Design review of an antibody Fv against 4a-hydroxytetrahydrobiopterin dehydratase

The target is 4a-hydroxytetrahydrobiopterin dehydratase from Sporocytophaga myxococcoides.

Target sequence: MWQEKENRLEQTFTFKNFSEAFAFMARVALLAEKMDHHPDWSNSWNKVQIQLTTHSAGNRITEKDRKLAEAIDRLIN

Starting Fv, numbered sequentially along each chain: VH: QVQLQQPGAELVKPGASVKLSCKASGYTFTDYFMHWVKQRPGRGLEWIGRIDPKKDIAKYNEKFKSKATLTVDKPSSTAYMQLSSLTSEDSAVYYCAREDPTLILAFDYWGQGTTVTVSS VL: QAVVTQESALTTSPGETVTLTCRSSTGAVILVGFANWVQEKPDHLFTGLIGGTSYRVPGVPARFSGSLIGNKAALTITGAQTEDEAIYFCALESVVTIVFGGGTKLTVL

Predicted complex (target, then binder):
Amino acid sequence: MWQEKENRLEQTFTFKNFSEAFAFMARVALLAEKMDHHPDWSNSWNKVQIQLTTHSAGNRITEKDRKLAEAIDRLIN
Amino acid sequence: QVQLQQPGAELVKPGASVKLSCKASGYTFTDYFMHWVKQRPGRGLEWIGRIDPKKDIAKYNEKFKSKATLTVDKPSSTAYMQLSSLTSEDSAVYYCAREDPTLILAFDYWGQGTTVTVSS
Amino acid sequence: QAVVTQESALTTSPGETVTLTCRSSTGAVILVGFANWVQEKPDHLFTGLIGGTSYRVPGVPARFSGSLIGNKAALTITGAQTEDEAIYFCALESVVTIVFGGGTKLTVL
Repeated sequence: MWQEKENRLEQTFTFKNFSEAFAFMARVALLAEKMDHHPDWSNSWNKVQIQLTTHSAGNRITEKDRKLAEAIDRLIN
Repeated sequence: QVQLQQPGAELVKPGASVKLSCKASGYTFTDYFMHWVKQRPGRGLEWIGRIDPKKDIAKYNEKFKSKATLTVDKPSSTAYMQLSSLTSEDSAVYYCAREDPTLILAFDYWGQGTTVTVSS
Repeated sequence: QAVVTQESALTTSPGETVTLTCRSSTGAVILVGFANWVQEKPDHLFTGLIGGTSYRVPGVPARFSGSLIGNKAALTITGAQTEDEAIYFCALESVVTIVFGGGTKLTVL
């Protein structure tokens, strides 16, 4: 579940191993390229932390962030 | 009802160019990507490229970068593909196909295809 | 370059479950991005079935499902029907390009 915090949507995803975490990141990268909206994110072993904000809107949450979050959620469900 | 309408056939001469059309209806044209796909007998399907009509930005298969140019006309909800310097290798059926980039649904609806015949 | 391989032909019977597969020469399908499935019927009638590896296009019958099985993408038809006789293409999608498989001719007898 995405947490709304200081003008960012944040979520951490945990996987069985690094390969599954990396595969998830590859799919997120594809979604980000299609939507021309890219996350701030990090990966450590089986965990992927994602933060969404719209830098061009002054680092605020916009509909672009919400649509990308929704698309990312569909990858997990 | 989503529909992608393409002309049935084009007969063209080697060395010429042709501009293929794909008229969309039944949805908001600018919210969806448009792909173009080539089909030759025995060669299967080849992805040519896609265009984002909202941003007017196209992405191409490297094989087709010098052959195909993708454009849109937003007022008429029409996507175009121009094929240049035609040779017999360009004789094929060409399809347009829609993508919903937010629901992760590539190639959800297809046109009927335009048969391009390059002959001398 | 990547080669995407599908069974050339499969035969099934009405009511049977059949699984079509799709693999990439460059590695496991999960690592390249998404698999998409389309159906071709006579007179160049193409319809989308599955996008994003497992998401059914609205209106596609529930008997069609997409998944990953090992290093391959799979299209499963649970309870095949005679109207499912068609050619099925997968398209493997990455950030860089999209590559179609050669297609599987499914016969339902």

All structures and binding effects here are computed, and none has been tested experimentally.

Round 1 changes light-chain V to L at position 95, where valine rests against target A29 and L30. The substitution is predicted to strengthen binding and is kept in the parent, the best design so far. Leucine retains both contacts and reaches target E33, so its extra length may help in this setting.

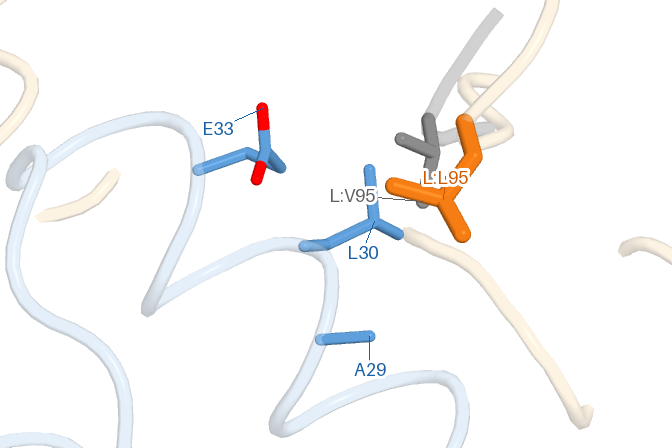
Light-chain V to L at position 95, with the old side chain gray, the new one orange and target A29, L30 and E33 blue. The close-ups each come from a single predicted structure, whose polar contacts are dashed; the text goes by what most predictions agree on, which may be fewer bonds.

Round 2 changes heavy-chain F to I at position 33, whose ring lies against target K34. Computed binding goes down sharply, and the parent stays. The complex cannot be modeled reliably, so there are no new contacts to explain the drop.

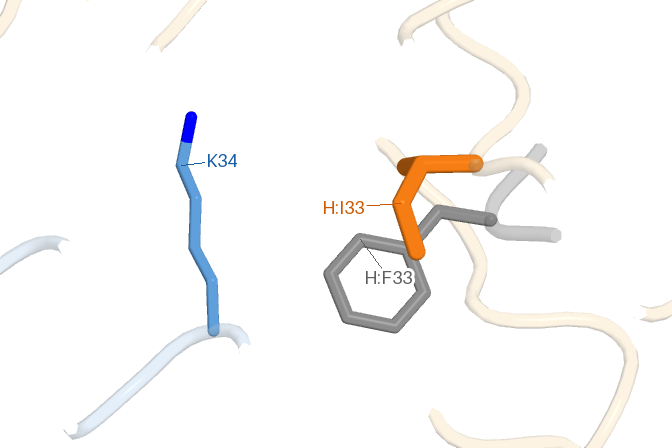
Heavy-chain F to I at position 33, beside target K34.

Round 3 combines heavy-chain F to I at position 33, I to K at 57 and T to V at 102 with light-chain S to T at 94. Beforehand, F33 touches target K34, I57 has no steady partner, T102 meets target M35 and S94 grazes target L30. The set is expected to enhance affinity and becomes the parent.

Heavy-chain I33 keeps the K34 contact, K57 forms a salt bridge with target D36, and V102 adds target K67 and E70. Heavy-chain D31 also pairs with K67, although heavy-chain K54 and K55 now sit near target lysines. The added charge pairing and packing may explain why I33 is accommodated here, but no single substitution can take the credit.

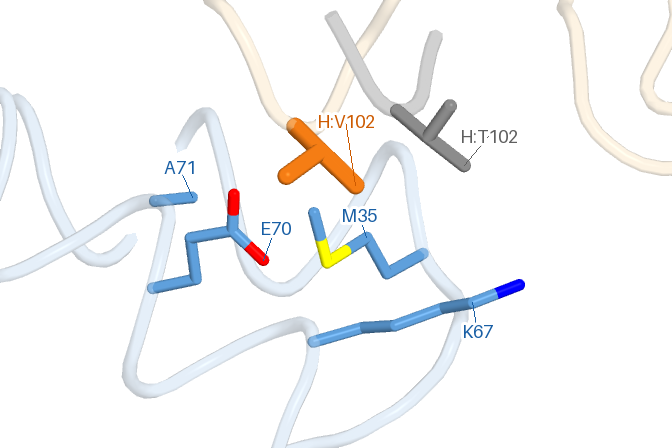
Heavy-chain T to V at position 102, with target M35, K67, E70 and A71.

Round 4 pairs heavy-chain L to P at position 103 with light-chain F to W at 34. The leucine touches target R74 and hydrogen-bonds to it through its backbone, while the phenylalanine sits among target R27, L30, L31 and L75. Predicted binding is far weaker, and both are dropped. No dependable bound structure emerges. Proline may distort the loop, or tryptophan may crowd the hydrophobic patch.

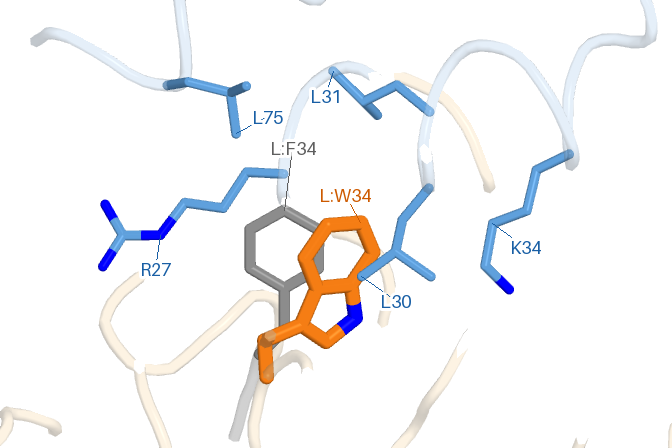
Light-chain F to W at position 34, with target R27, L30, L31, K34 and L75.

Round 5 changes heavy-chain E to Q at position 99 and light-chain Y to W at 55. The glutamate forms a salt bridge with target K34, and the tyrosine lies against target R74 and hydrogen-bonds to its backbone. The pair is expected to reduce affinity greatly and is discarded. Glutamine offers K34 only a hydrogen bond, while tryptophan touches R74 and L75 without the backbone bond. Losing the charge is a plausible cause, though it is not tested alone.

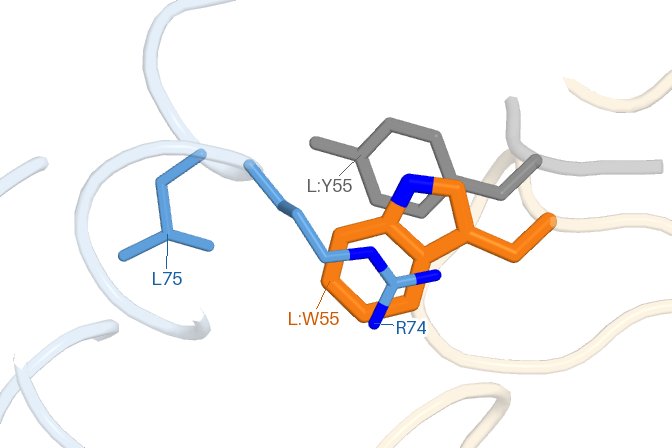
Light-chain Y to W at position 55, beside target R74 and L75.

Round 6 changes light-chain T to Y at position 94, which only brushes target L30. Computed binding goes down, so threonine stays. Tyrosine hardly engages L30 either, and light-chain V32 loses target A23 and A26 as other contacts shift. The bulky ring may be displacing its neighbors.

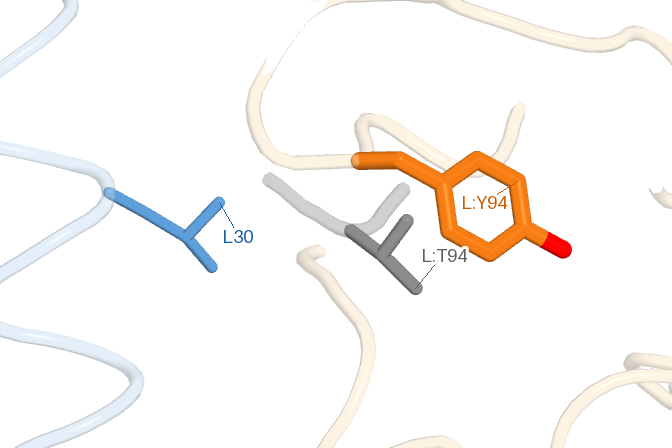
Light-chain T to Y at position 94, near target L30.

Round 7 changes heavy-chain P to F at position 101, which touches target M35. Expected affinity is about the same, and proline is retained. The ring reaches target L31, K34, M35, K67, L68 and A71, but heavy-chain D31 and K55 lose their salt bridges. These losses may cancel the broader packing.

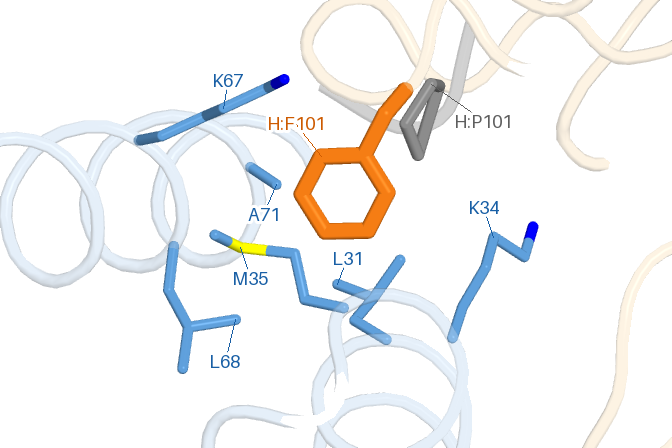
Heavy-chain P to F at position 101, among target L31, K34, M35, K67, L68 and A71.

Round 8 changes heavy-chain D to N at position 52, where aspartate has only a marginal contact with target K34. Computed binding goes up, and the substitution is carried forward. Asparagine hydrogen-bonds to the K34 backbone, probably because its amide supplies a donor that aspartate lacks.

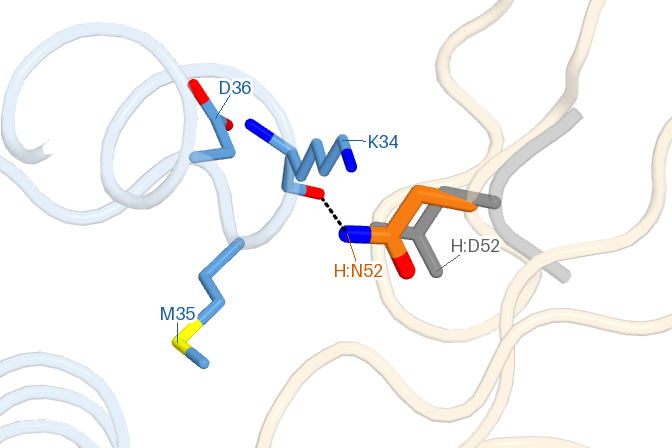
Heavy-chain D to N at position 52, with target K34, M35 and D36.

Round 9 changes heavy-chain K to R at position 57, L to F at 103 and I to V at 104, plus light-chain F to V at 34. On the target, the lysine pairs with D36, the leucine holds R74, the isoleucine touches L31 and L75, and the phenylalanine covers R27, L30, L31 and L75. Together they are predicted to weaken binding severely, and none is kept.

Heavy-chain R57 bridges to target E33 and D36, and F103 still touches R74 but without the backbone hydrogen bond. Heavy-chain V104 retains only target L31, and light-chain V34 only L30. Thinner hydrophobic packing likely contributes to the loss.

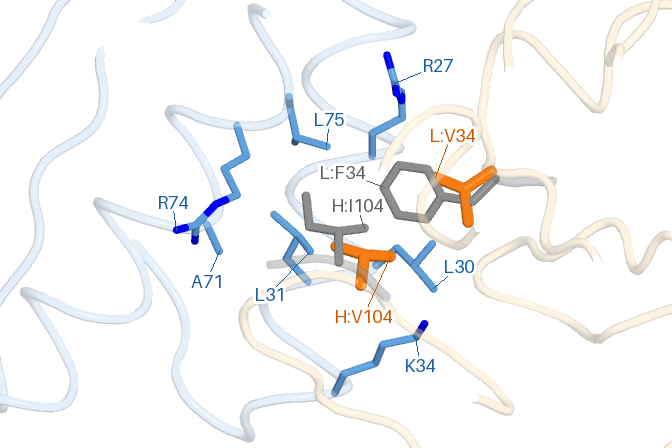
Light-chain F to V at position 34 and heavy-chain I to V at 104, with target R27, L30, L31, K34, A71, R74 and L75.

Round 10 changes light-chain I to Y at position 30 and E to W at 93. The isoleucine backbone hydrogen-bonds to target R27, while the glutamate touches target L30 and pairs with K34. Computed binding falls steeply, leaving the parent in place. The bound arrangement is uncertain, but losing a charge partner or adding two large rings could be responsible.

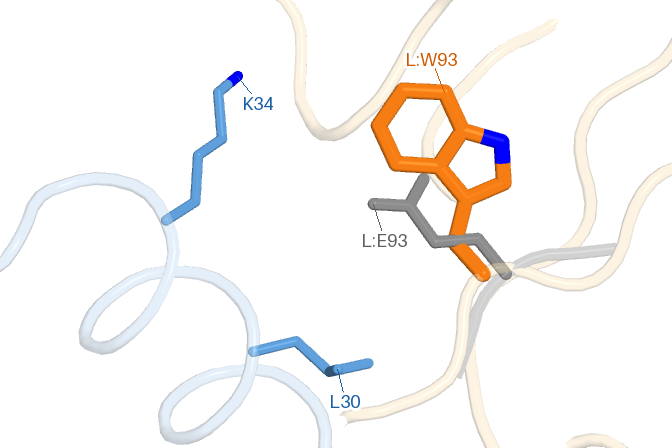
Light-chain E to W at position 93, beside target L30 and K34.

Round 11 changes light-chain Y to N at position 55, where tyrosine contacts target R74 and bonds to its backbone. Predicted binding is essentially unchanged, and the parent stands. Asparagine scarcely reaches R74, suggesting that the tyrosine's contacts are dispensable.

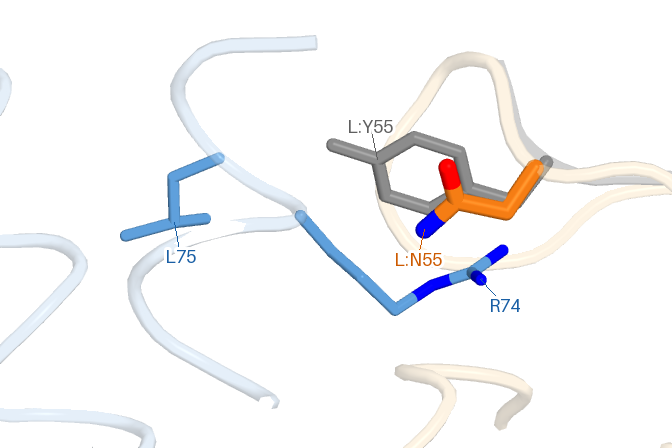
Light-chain Y to N at position 55, near target R74 and L75.

Round 12 changes light-chain L to M at position 95, which lies against target A29, L30 and E33. Computed binding holds level, so leucine remains. Methionine meets the same residues, as might be expected of a similarly sized nonpolar side chain.

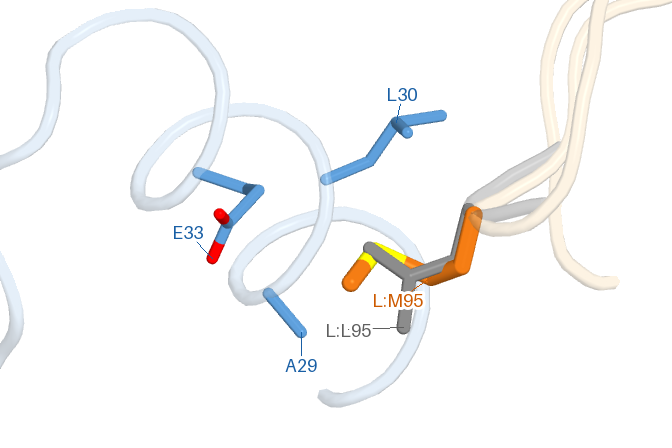
Light-chain L to M at position 95, with target A29, L30 and E33.

Round 13 changes heavy-chain N to T at position 52 and light-chain E to L at 93. The asparagine bonds to the backbone of target K34, while the glutamate pairs with its charge and touches target L30. A large reduction in affinity is expected, and both are rejected. The modeled complex is too uncertain to read, although disturbing two partners of K34 at once is a plausible cause.

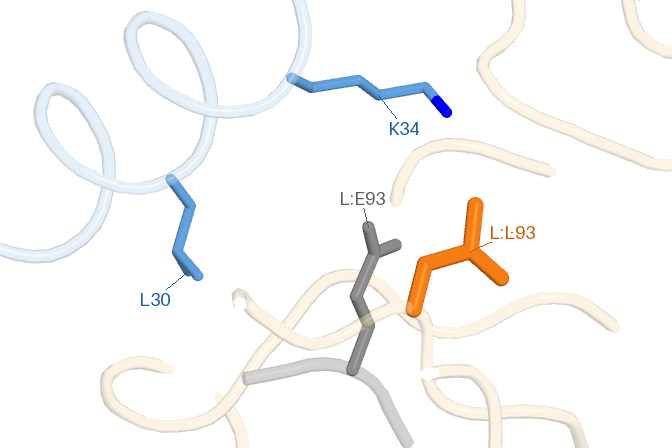
Light-chain E to L at position 93, beside target L30 and K34.

Round 14 changes heavy-chain V to Y at position 102, which touches target K67 and E70, and light-chain V to S at 32, which touches target A23 and A26. Predicted affinity hardly moves, and neither is adopted. Tyrosine keeps K67 and serine keeps A23. New contacts elsewhere, with target K34 and R27, may offset the losses.

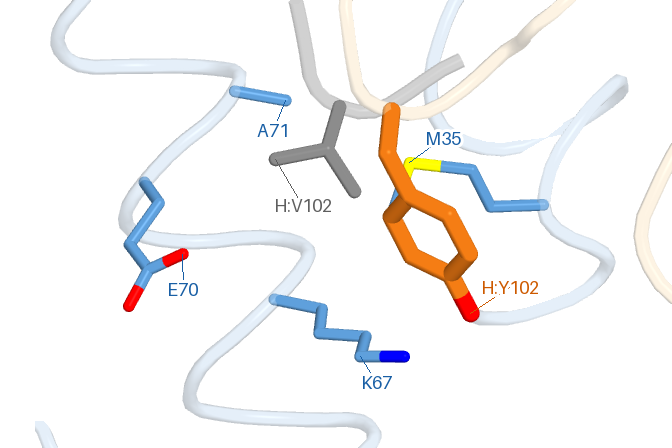
Heavy-chain V to Y at position 102, with target M35, K67, E70 and A71.

Round 15 changes light-chain L back to V at position 95, where leucine meets target A29, L30 and E33. Computed binding stays about the same, and the parent keeps leucine. Valine now touches only E33. The contacts do not explain the tie, but leucine's earlier advantage may depend on the surrounding sequence.

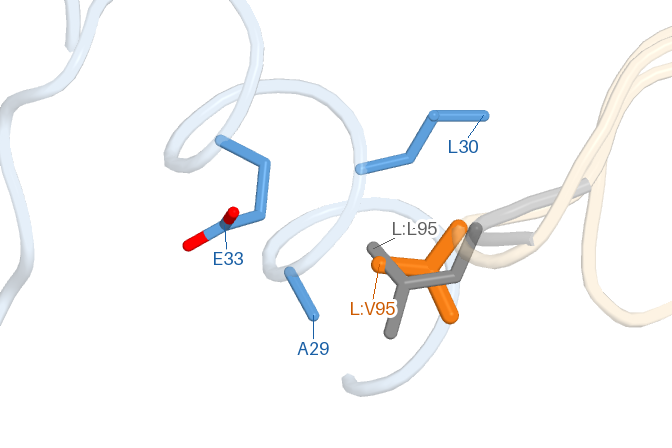
Light-chain L to V at position 95, with target A29, L30 and E33.

Round 16 changes heavy-chain E to D at position 99, a salt-bridge partner of target K34, and light-chain L to K at 31, which skims target A23 and R27. The pair is predicted to strengthen binding and is kept. Aspartate preserves the bridge, and the new lysine's backbone hydrogen-bonds to R27. Heavy-chain R50 and P101 gain contact with K34, and heavy-chain N52 adds a bond to the target M35 backbone. The shorter acid may allow a closer fit, though either substitution could account for the gain.

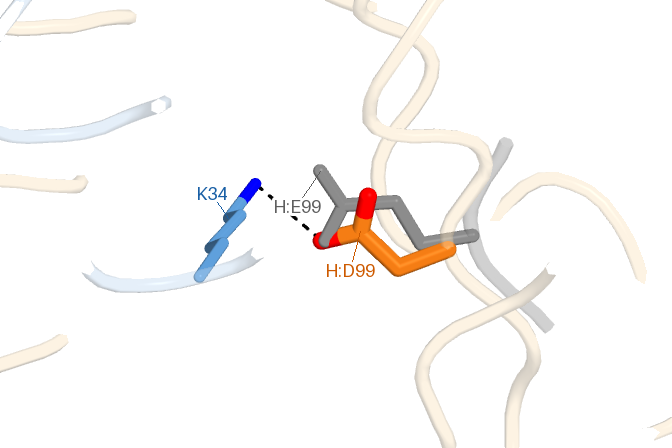
Heavy-chain E to D at position 99, beside target K34.

The round 16 design is the best overall, with predicted binding far stronger than at the start. Its substitutions give heavy-chain I33, N52, K57, D99 and V102, and light-chain K31, T94 and L95.

Final sequence: VH: QVQLQQPGAELVKPGASVKLSCKASGYTFTDYIMHWVKQRPGRGLEWIGRINPKKDKAKYNEKFKSKATLTVDKPSSTAYMQLSSLTSEDSAVYYCARDDPVLILAFDYWGQGTTVTVSS VL: QAVVTQESALTTSPGETVTLTCRSSTGAVIKVGFANWVQEKPDHLFTGLIGGTSYRVPGVPARFSGSLIGNKAALTITGAQTEDEAIYFCALETLVTIVFGGGTKLTVL

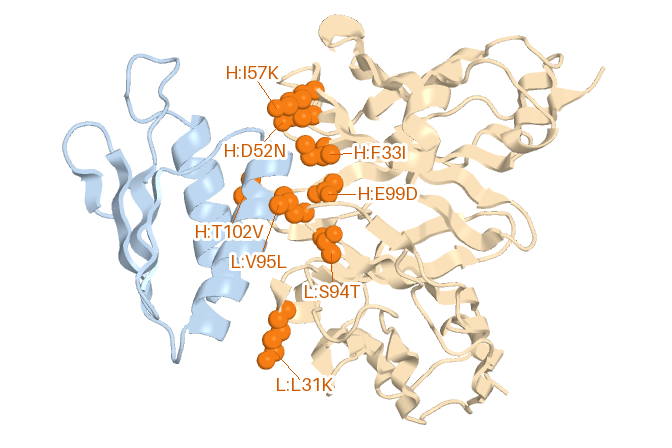
The whole final complex, with the target pale blue, the binder pale orange and side chains that differ from the start as orange spheres.

The predictions favor surrounding target K34 with acids at heavy-chain 99 and light-chain 93, and offering its backbone an amide at heavy-chain 52. They also favor covering the hydrophobic patch of target L30, L31 and L75 with light-chain F34 and heavy-chain I104. Around this core, the preferred design places heavy-chain lysines 55 and 57 at target D36, with backbone hydrogen bonds from heavy-chain L103 to target R74 and from light-chain 30, 31 and 33 to target R27. Of these features, only N52 is isolated by a single substitution.

Light-chain 95 accepts several nonpolar side chains, and light-chain 55 tolerates asparagine. The predictions argue against tyrosine at light-chain 94 and against introducing heavy-chain I33 alone. On the evidence of combined substitutions, they also disfavor neutralizing either acid at target K34, resizing light-chain F34 or putting proline at heavy-chain 103. Extra contacts bring no assured gain in computed binding when salt bridges or core packing are lost in exchange.